Student: A tyrosine stands out on a helix near the end of this target, an HTH arsR-type domain-containing protein. What does a nanobody need to bind the surface around it?

The target sequence is: MAGEAFKALSDPTRRRILELLRAGDLSAGQIAEQFDISKPSISNHLGILRSAGLVSSERQGQSIVYHLNMTVLQEVMEWFYSFGER

The starting nanobody is: EVQLVESGGGLVQPGGSLTLSCAASGFTIDDSVMAWYRQAPGKKRELVAGIVSSIPIPYMDSVKGRFTISRDNAKNSVYLQMNSLRAEDTAVYYCAAADLETPIGFDYWGQGTLVTVSS

Here is the predicted structure of the unmutated complex.
């Protein structure tokens, strides 16, 4: 879990996606409007984030809407603490 | 050279407030997990709060609602706003950074700033 989360967080585009989702749930299209890259590229980033557990998704009609998973971010911080503890 | 420099510590009465600052140089904090730790005499160093990107991640329940972590990417700095201070908050406070690409723990640490809460 922590290894996948770190890899997902290492990309600045994915970090900016998480910042957008902190303010509210968004579709891939809504997220893509904030970036100079294609919607398929944004969808790939979202797939990586979802695979790492950092976002969840829900179908709403013809759209998939993404939600930030704060619990996984807290687990990342706990991992850093336990690993560097000594 | 990578450096983290804390400032803003001092002597404060119970119920008072302080703002700690951590200025980073030699790297951009945008790509790091930033955290505040504290260590009281005779105690283990403990995580106070962290921040990933602009997402604050509070860790300690005992400081919840009293301490707020934030960052300013333009100033390459992280802050800890401490309110309603108590004697048990007395500690040396450290700023720490971890590289997300090689996540082996917090690689960079400041020298610390002392906070003393005393009546």
């Amino acid at each position: 879990m922590a290894g996948e989360a770190f890899k997902a967080l290492s990309d600045p585009t994915r970090r900016r996606i998480l910042e957008l989702l902190r303010a509210g749930d968004l579709s891939a299209g809504q997220i893509a409007e904030q970036f100079d890259i294609s919607k398929p590229s944004i969808s790939n980033h979202l797939g990586i984030l979802r695979s790492a557990g950092l976002v969840s998704s829900e179908r709403q009609g013809q759209s998939i809407v993404y939600h930030l998973n704060m619990t996984v971010l807290q687990e990342v911080m706990e991992w850093f603490y336990s690993f560097g503890e000594r | 050279e990578v450096q983290l420099v804390e400032s803003g510590g001092g002597l404060v009465q119970p119920g008072g407030s302080l703002t700690l600052s951590c200025a980073a140089s030699g790297f951009t904090i945008d790509d790091s997990v930033m955290a505040w730790y504290r260590q009281a005499p005779g105690k283990k160093r403990e995580l106070v709060a962290g921040i990933v990107s602009s997402i604050p991640i509070p860790y300690m329940d005992s400081v919840k609602g009293r301490f707020t972590i934030s960052r300013d990417n333009a100033k390459n700095s992280v802050y800890l706003q401490m309110n309603s201070l108590r004697a048990e908050d007395t500690a040396v406070y450290y700023c720490a950074a971890a590289d997300l690409e090689t996540p082996i723990g917090f690689d960079y640490w400041g020298q610390g700033t002392l906070v003393t809460v005393s009546s």

Tutor: All the structures and binding outcomes here are computed predictions, not measurements. Numbering runs sequentially along each chain, without an antibody scheme. Each variant is built on and compared with the incumbent, the best design so far.

Student: The starting design has no reliable pose, so binder Y59 in CDR2 has no known partners. How does Y59N look for binding?

Tutor: Unremarkable, with predicted binding about unchanged, so the start remains the incumbent. The asparagine finds no consistent contact with the target.

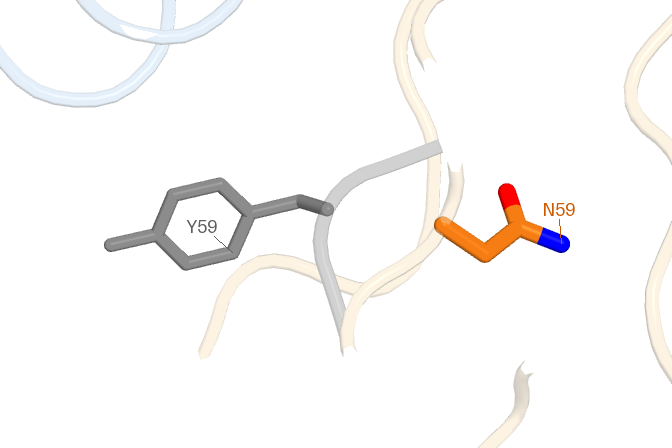
Y59N, with the old binder laid onto the new pose, shows the old side chain in gray and the new in orange, while target residues, otherwise blue, are too distant to draw. Each close-up shows one of several predicted models, with close polar atoms joined by dashes; the description keeps to bonds found in a majority of the models.

Student: Binder P56, also in CDR2, is likewise unplaced. Does P56G reduce the hold on the target?

Tutor: No, the predicted hold is essentially unaffected, and the edit is set aside. The pose stays uncertain, leaving no contacts to interpret.

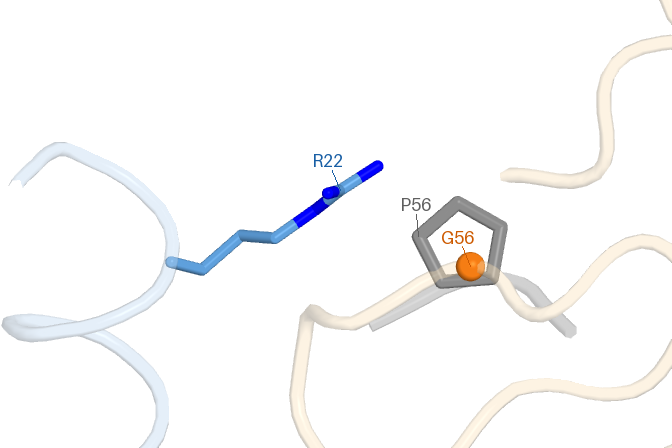
P56G is shown with target R22.

Student: Binder D30 in CDR1 has no assignable contacts either. Is it correct that D30G outperforms the incumbent?

Tutor: No, predicted performance is on par, and D30 stays. The glycine only grazes target R15, apparently too little to matter.

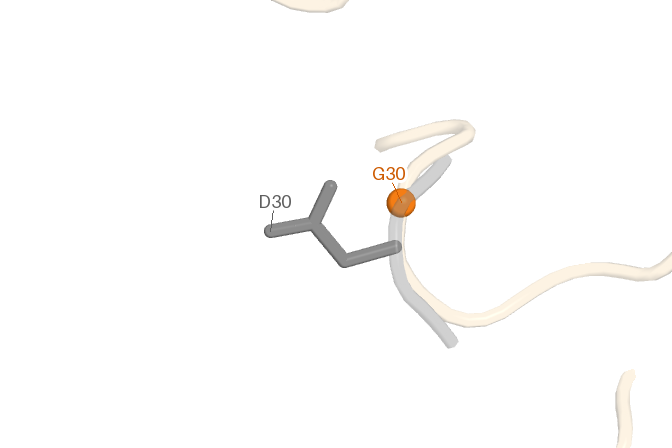
D30G is shown with no target residue near enough to draw.

Student: Back in CDR2, binder P58 has no defined partner. Would P58R compromise the hold?

Tutor: Unlikely; the predicted hold tightens, and this variant becomes the incumbent. R58 lies against target E78 and Y81 and forms a salt bridge with E78. A long, positive side chain suits that acidic spot, though removing the rigid proline may also help the binder settle.

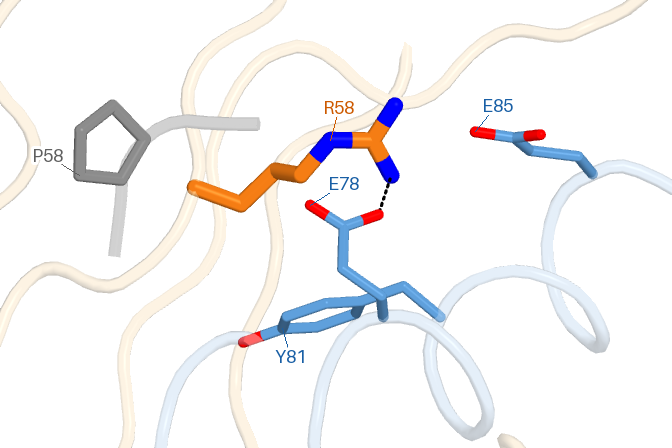
P58R is shown with target E78, Y81 and E85.

Student: Binder V33 in CDR1 now rests against target M77, F80 and Y81. How does V33W look?

Tutor: Very poor; predicted binding deteriorates sharply, so V33 stays. The variant has no dependable pose. Although the patch is hydrophobic, it probably lacks room for tryptophan's double ring.

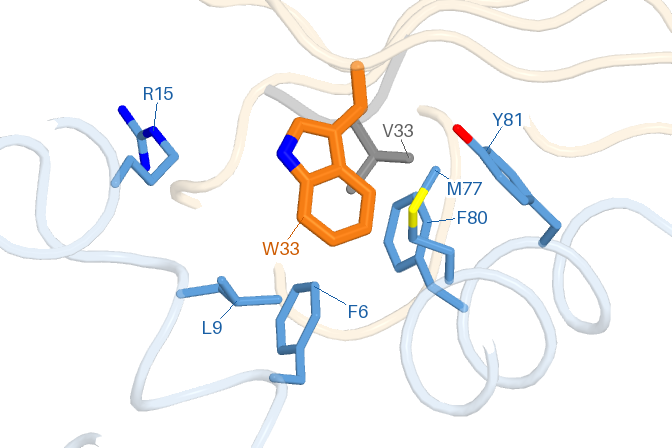
V33W is shown with target F6, L9, R15, M77, F80 and Y81.

Student: Binder I55 in CDR2 touches target L18, E19, R22 and M70. Does I55V loosen the hold?

Tutor: Yes, the modelled hold is reduced, and I55 stays. Valine still meets E19, R22 and M70 but misses L18, suggesting that isoleucine's extra carbon supplies useful hydrophobic reach.

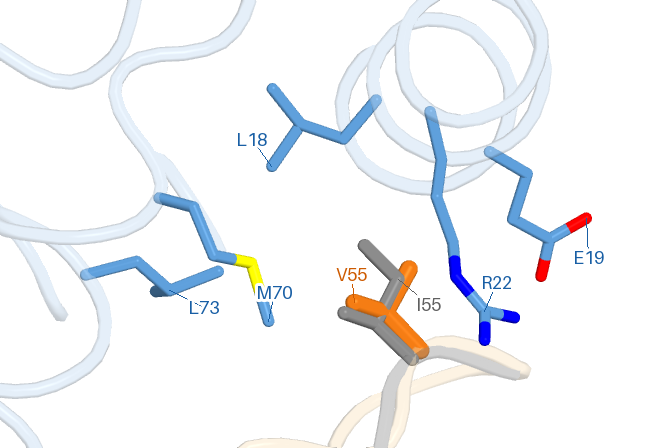
I55V is shown with target L18, E19, R22, M70 and L73.

Student: Binder A35 in CDR1 sits against target Y81. Does A35Y outperform the incumbent?

Tutor: No, it is predicted to underperform badly and is dropped. No reliable pose remains. Alanine's methyl group probably lets Y81 come close, whereas a second aromatic ring would compete for that space.

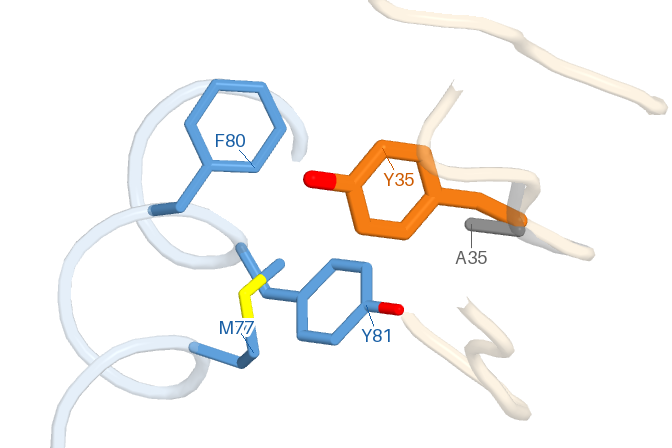
A35Y, laid onto the earlier design's pose, is shown with target M77, F80 and Y81.

Student: With R58 present, binder P56 leans on target R22. Would P56G compromise the hold in this setting?

Tutor: Unlikely; the hold is expected to tighten, and P58R+P56G becomes the incumbent. Glycine only brushes R22. Binder L47 and S53 also lose their contacts with target E85 and R15, respectively, and binder S54 loses a backbone hydrogen bond to target E19. These losses do not explain the gain, but the loop may relax without proline. Since the same edit is neutral in the starting design, its value evidently depends on context.

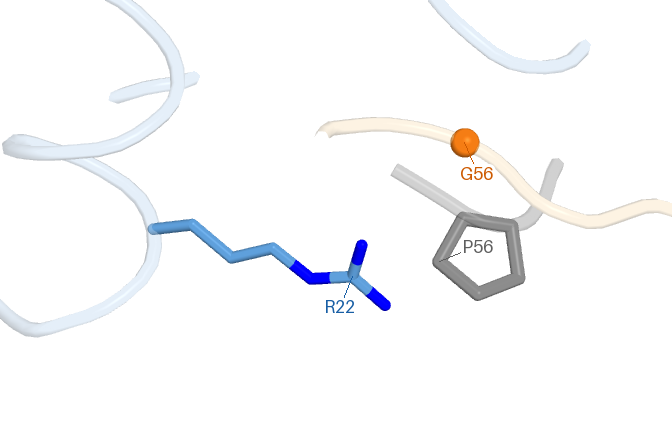
P56G is shown on the R58 binder with target R22.

Student: Binder I51 in CDR2 makes a backbone hydrogen bond to target Y81. How does I51T look?

Tutor: Predicted binding is much the same, so I51 stays. Threonine keeps the bond, and binder G50 adds a backbone hydrogen bond to Y81. A contact made through the main chain plausibly tolerates a different side chain.

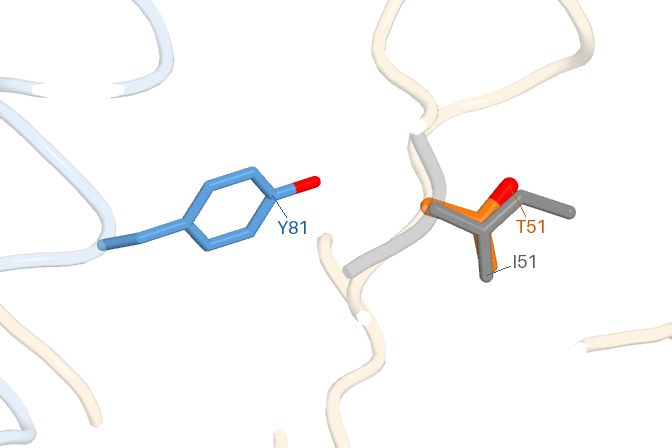
I51T is shown with target Y81.

Student: Its CDR2 neighbour G50 only skims target Y81 in the incumbent. Does G50V weaken the hold?

Tutor: Yes, the computed hold weakens, and G50 stays. Valine makes marginal contact with target M77. Binder V33 loses target Y81, while binder Y37 loses its hydrogen bond to the Y81 backbone and its contact with target E85. Binder D30 gains a salt bridge and backbone hydrogen bond to target R15, and binder E101 meets target S10, but these do not compensate. The added bulk probably shifts the binder off its seat around Y81.

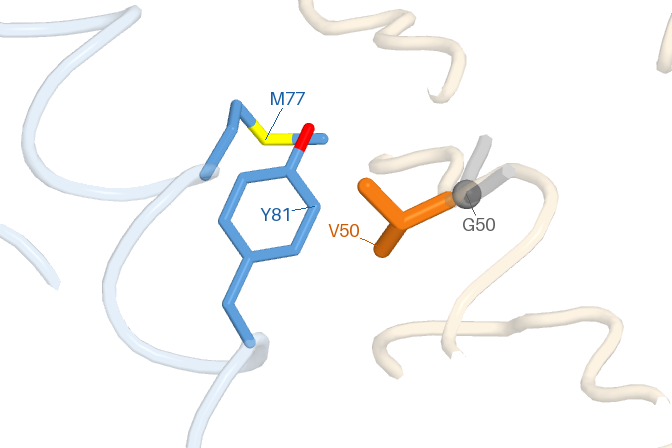
G50V is shown with target M77 and Y81.

Student: Binder D31 in CDR1 forms a salt bridge with target R15. Is it fair to say D31E beats the incumbent?

Tutor: No, the two are predicted to be level, so D31 stays. Glutamate preserves the bridge, and binder L47 regains target E85. The negative charge seems to serve at either length.

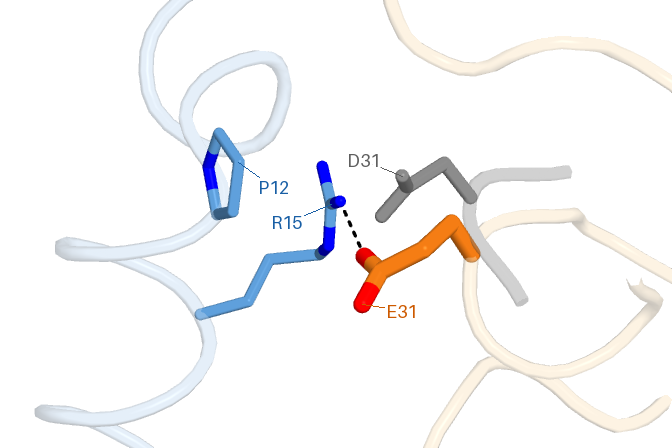
D31E is shown with target P12 and R15.

Student: Binder G56 hardly reaches target R22. Would G56L compromise the hold?

Tutor: Unlikely; the modelled hold stays about the same, and G56 remains. Leucine settles against target L73, Q74 and M77 with no net benefit. Such different residues faring alike suggests that what counts here is being rid of proline.

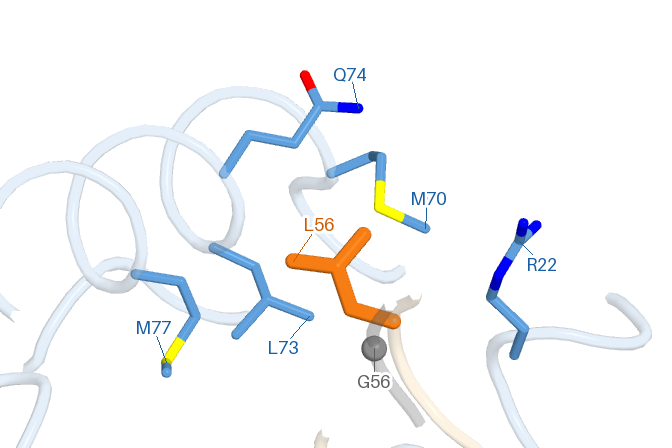
G56L is shown with target R22, M70, L73, Q74 and M77.

Student: In CDR3, binder L100 nestles against target F6 and R15. How does L100I look?

Tutor: Poor; predicted binding deteriorates, and L100 stays. Isoleucine keeps both partners and adds target L9 and S10, so the contacts do not account for the decline. Branching nearer the backbone may make for an awkward fit.

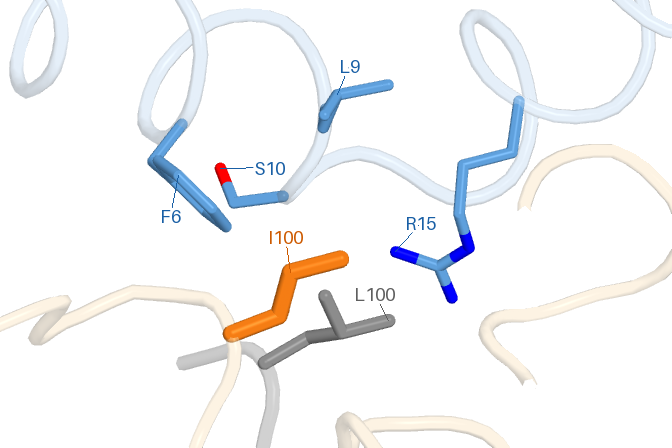
L100I is shown with target F6, L9, S10 and R15.

Student: Binder R58 lies along target E78 and Y81, with its salt bridge to E78. Does R58H reduce the hold?

Tutor: No, the predicted hold is about the same, and R58 remains. Histidine keeps both neighbours and trades the bridge for a hydrogen bond to target Q74. The bridge therefore looks replaceable: packing, a polar contact and freedom from proline may suffice.

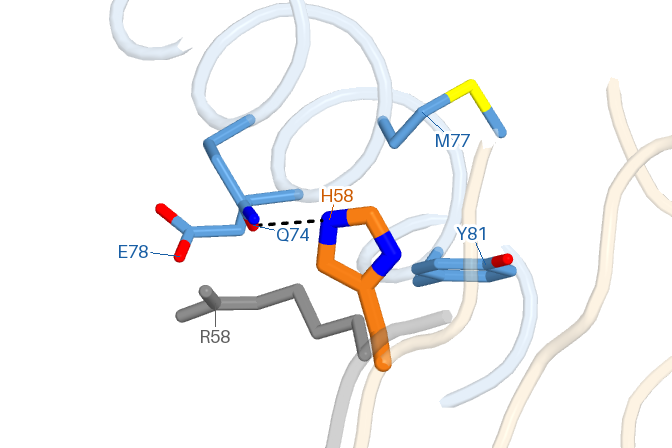
R58H is shown with target Q74, M77, E78 and Y81.

Student: Binder F106 in CDR3 contacts target F80 and Y81. Is it correct that F106L outperforms the incumbent?

Tutor: Correct; it is predicted to bind better, making P58R+P56G+F106L the incumbent. Leucine retains only F80. Meanwhile, binder I55 exchanges target L18 and E19 for M77, which binder V52 lets go. A smaller hydrophobic side chain may ease crowding beside the target's rings, though the contacts alone do not establish that.

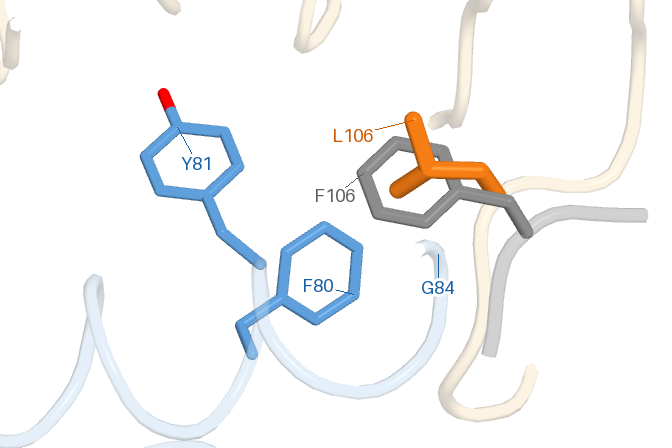
F106L is shown with target F80, Y81 and G84.

Student: Binder V33 still presses on target F80 and Y81. Would V33A compromise the hold?

Tutor: Unlikely; the predicted hold tightens, and the edit joins the incumbent. Alanine only brushes those rings, but binder M34 gains a backbone hydrogen bond to Y81, and binder V52 meets target M77 and Y81. Binder I55 loses target L73 and M77, and binder R58 loses Y81. With alanine ahead of valine and tryptophan far behind, less bulk probably lets Y81 approach the binder's backbone.

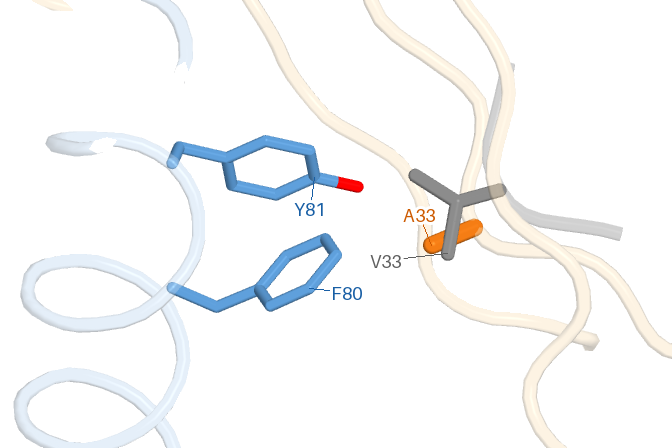
V33A is shown with target F80 and Y81.

Student: Which design comes out best overall?

Tutor: V33A+P56G+P58R+F106L, which has a confidently modelled interface and is predicted to bind far better than the start.

Its sequence is: EVQLVESGGGLVQPGGSLTLSCAASGFTIDDSAMAWYRQAPGKKRELVAGIVSSIGIRYMDSVKGRFTISRDNAKNSVYLQMNSLRAEDTAVYYCAAADLETPIGLDYWGQGTLVTVSS

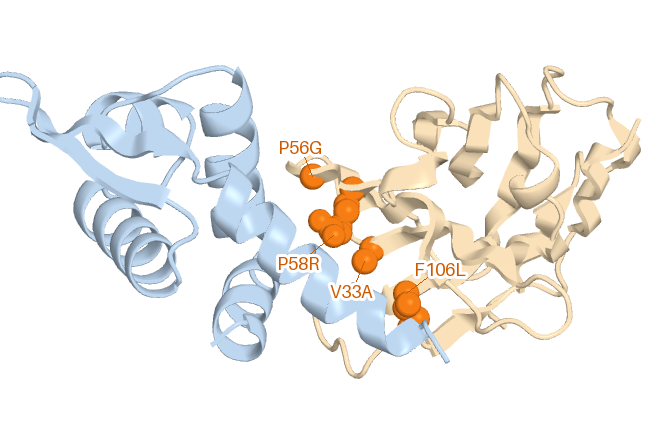
The final complex shows the target in pale blue and the binder in pale orange, with side chains that differ from the start as orange spheres.

Student: So what does this target want from a binder?

Tutor: The predictions favor room for target Y81. Small residues at binder positions 33, 35 and 50 seem to provide it, while the backbones of binder M34 and I51 hydrogen-bond to the tyrosine and binder A35, L47, V52 and L106 surround it. Binder A98 and L106 cover target F80, with leucine preferred to phenylalanine at 106.

Around that core, they favor leucine at binder 100 against target F6 and R15, and isoleucine over valine at binder 55, near target L18 and E19. Either acidic residue at binder 31 pairs with R15, and arginine or histidine at binder 58 suits target E78. The binder's framework residues Y37, K44, R45, L47 and W109 meet the target's G84 to R86 stretch, although no variant tests them.

The predictions argue against bulk at binder 33, 35 and 50, proline at 56 and 58, and isoleucine at 100. They also caution against chasing extra contacts, since fit around target Y81 appears to matter more.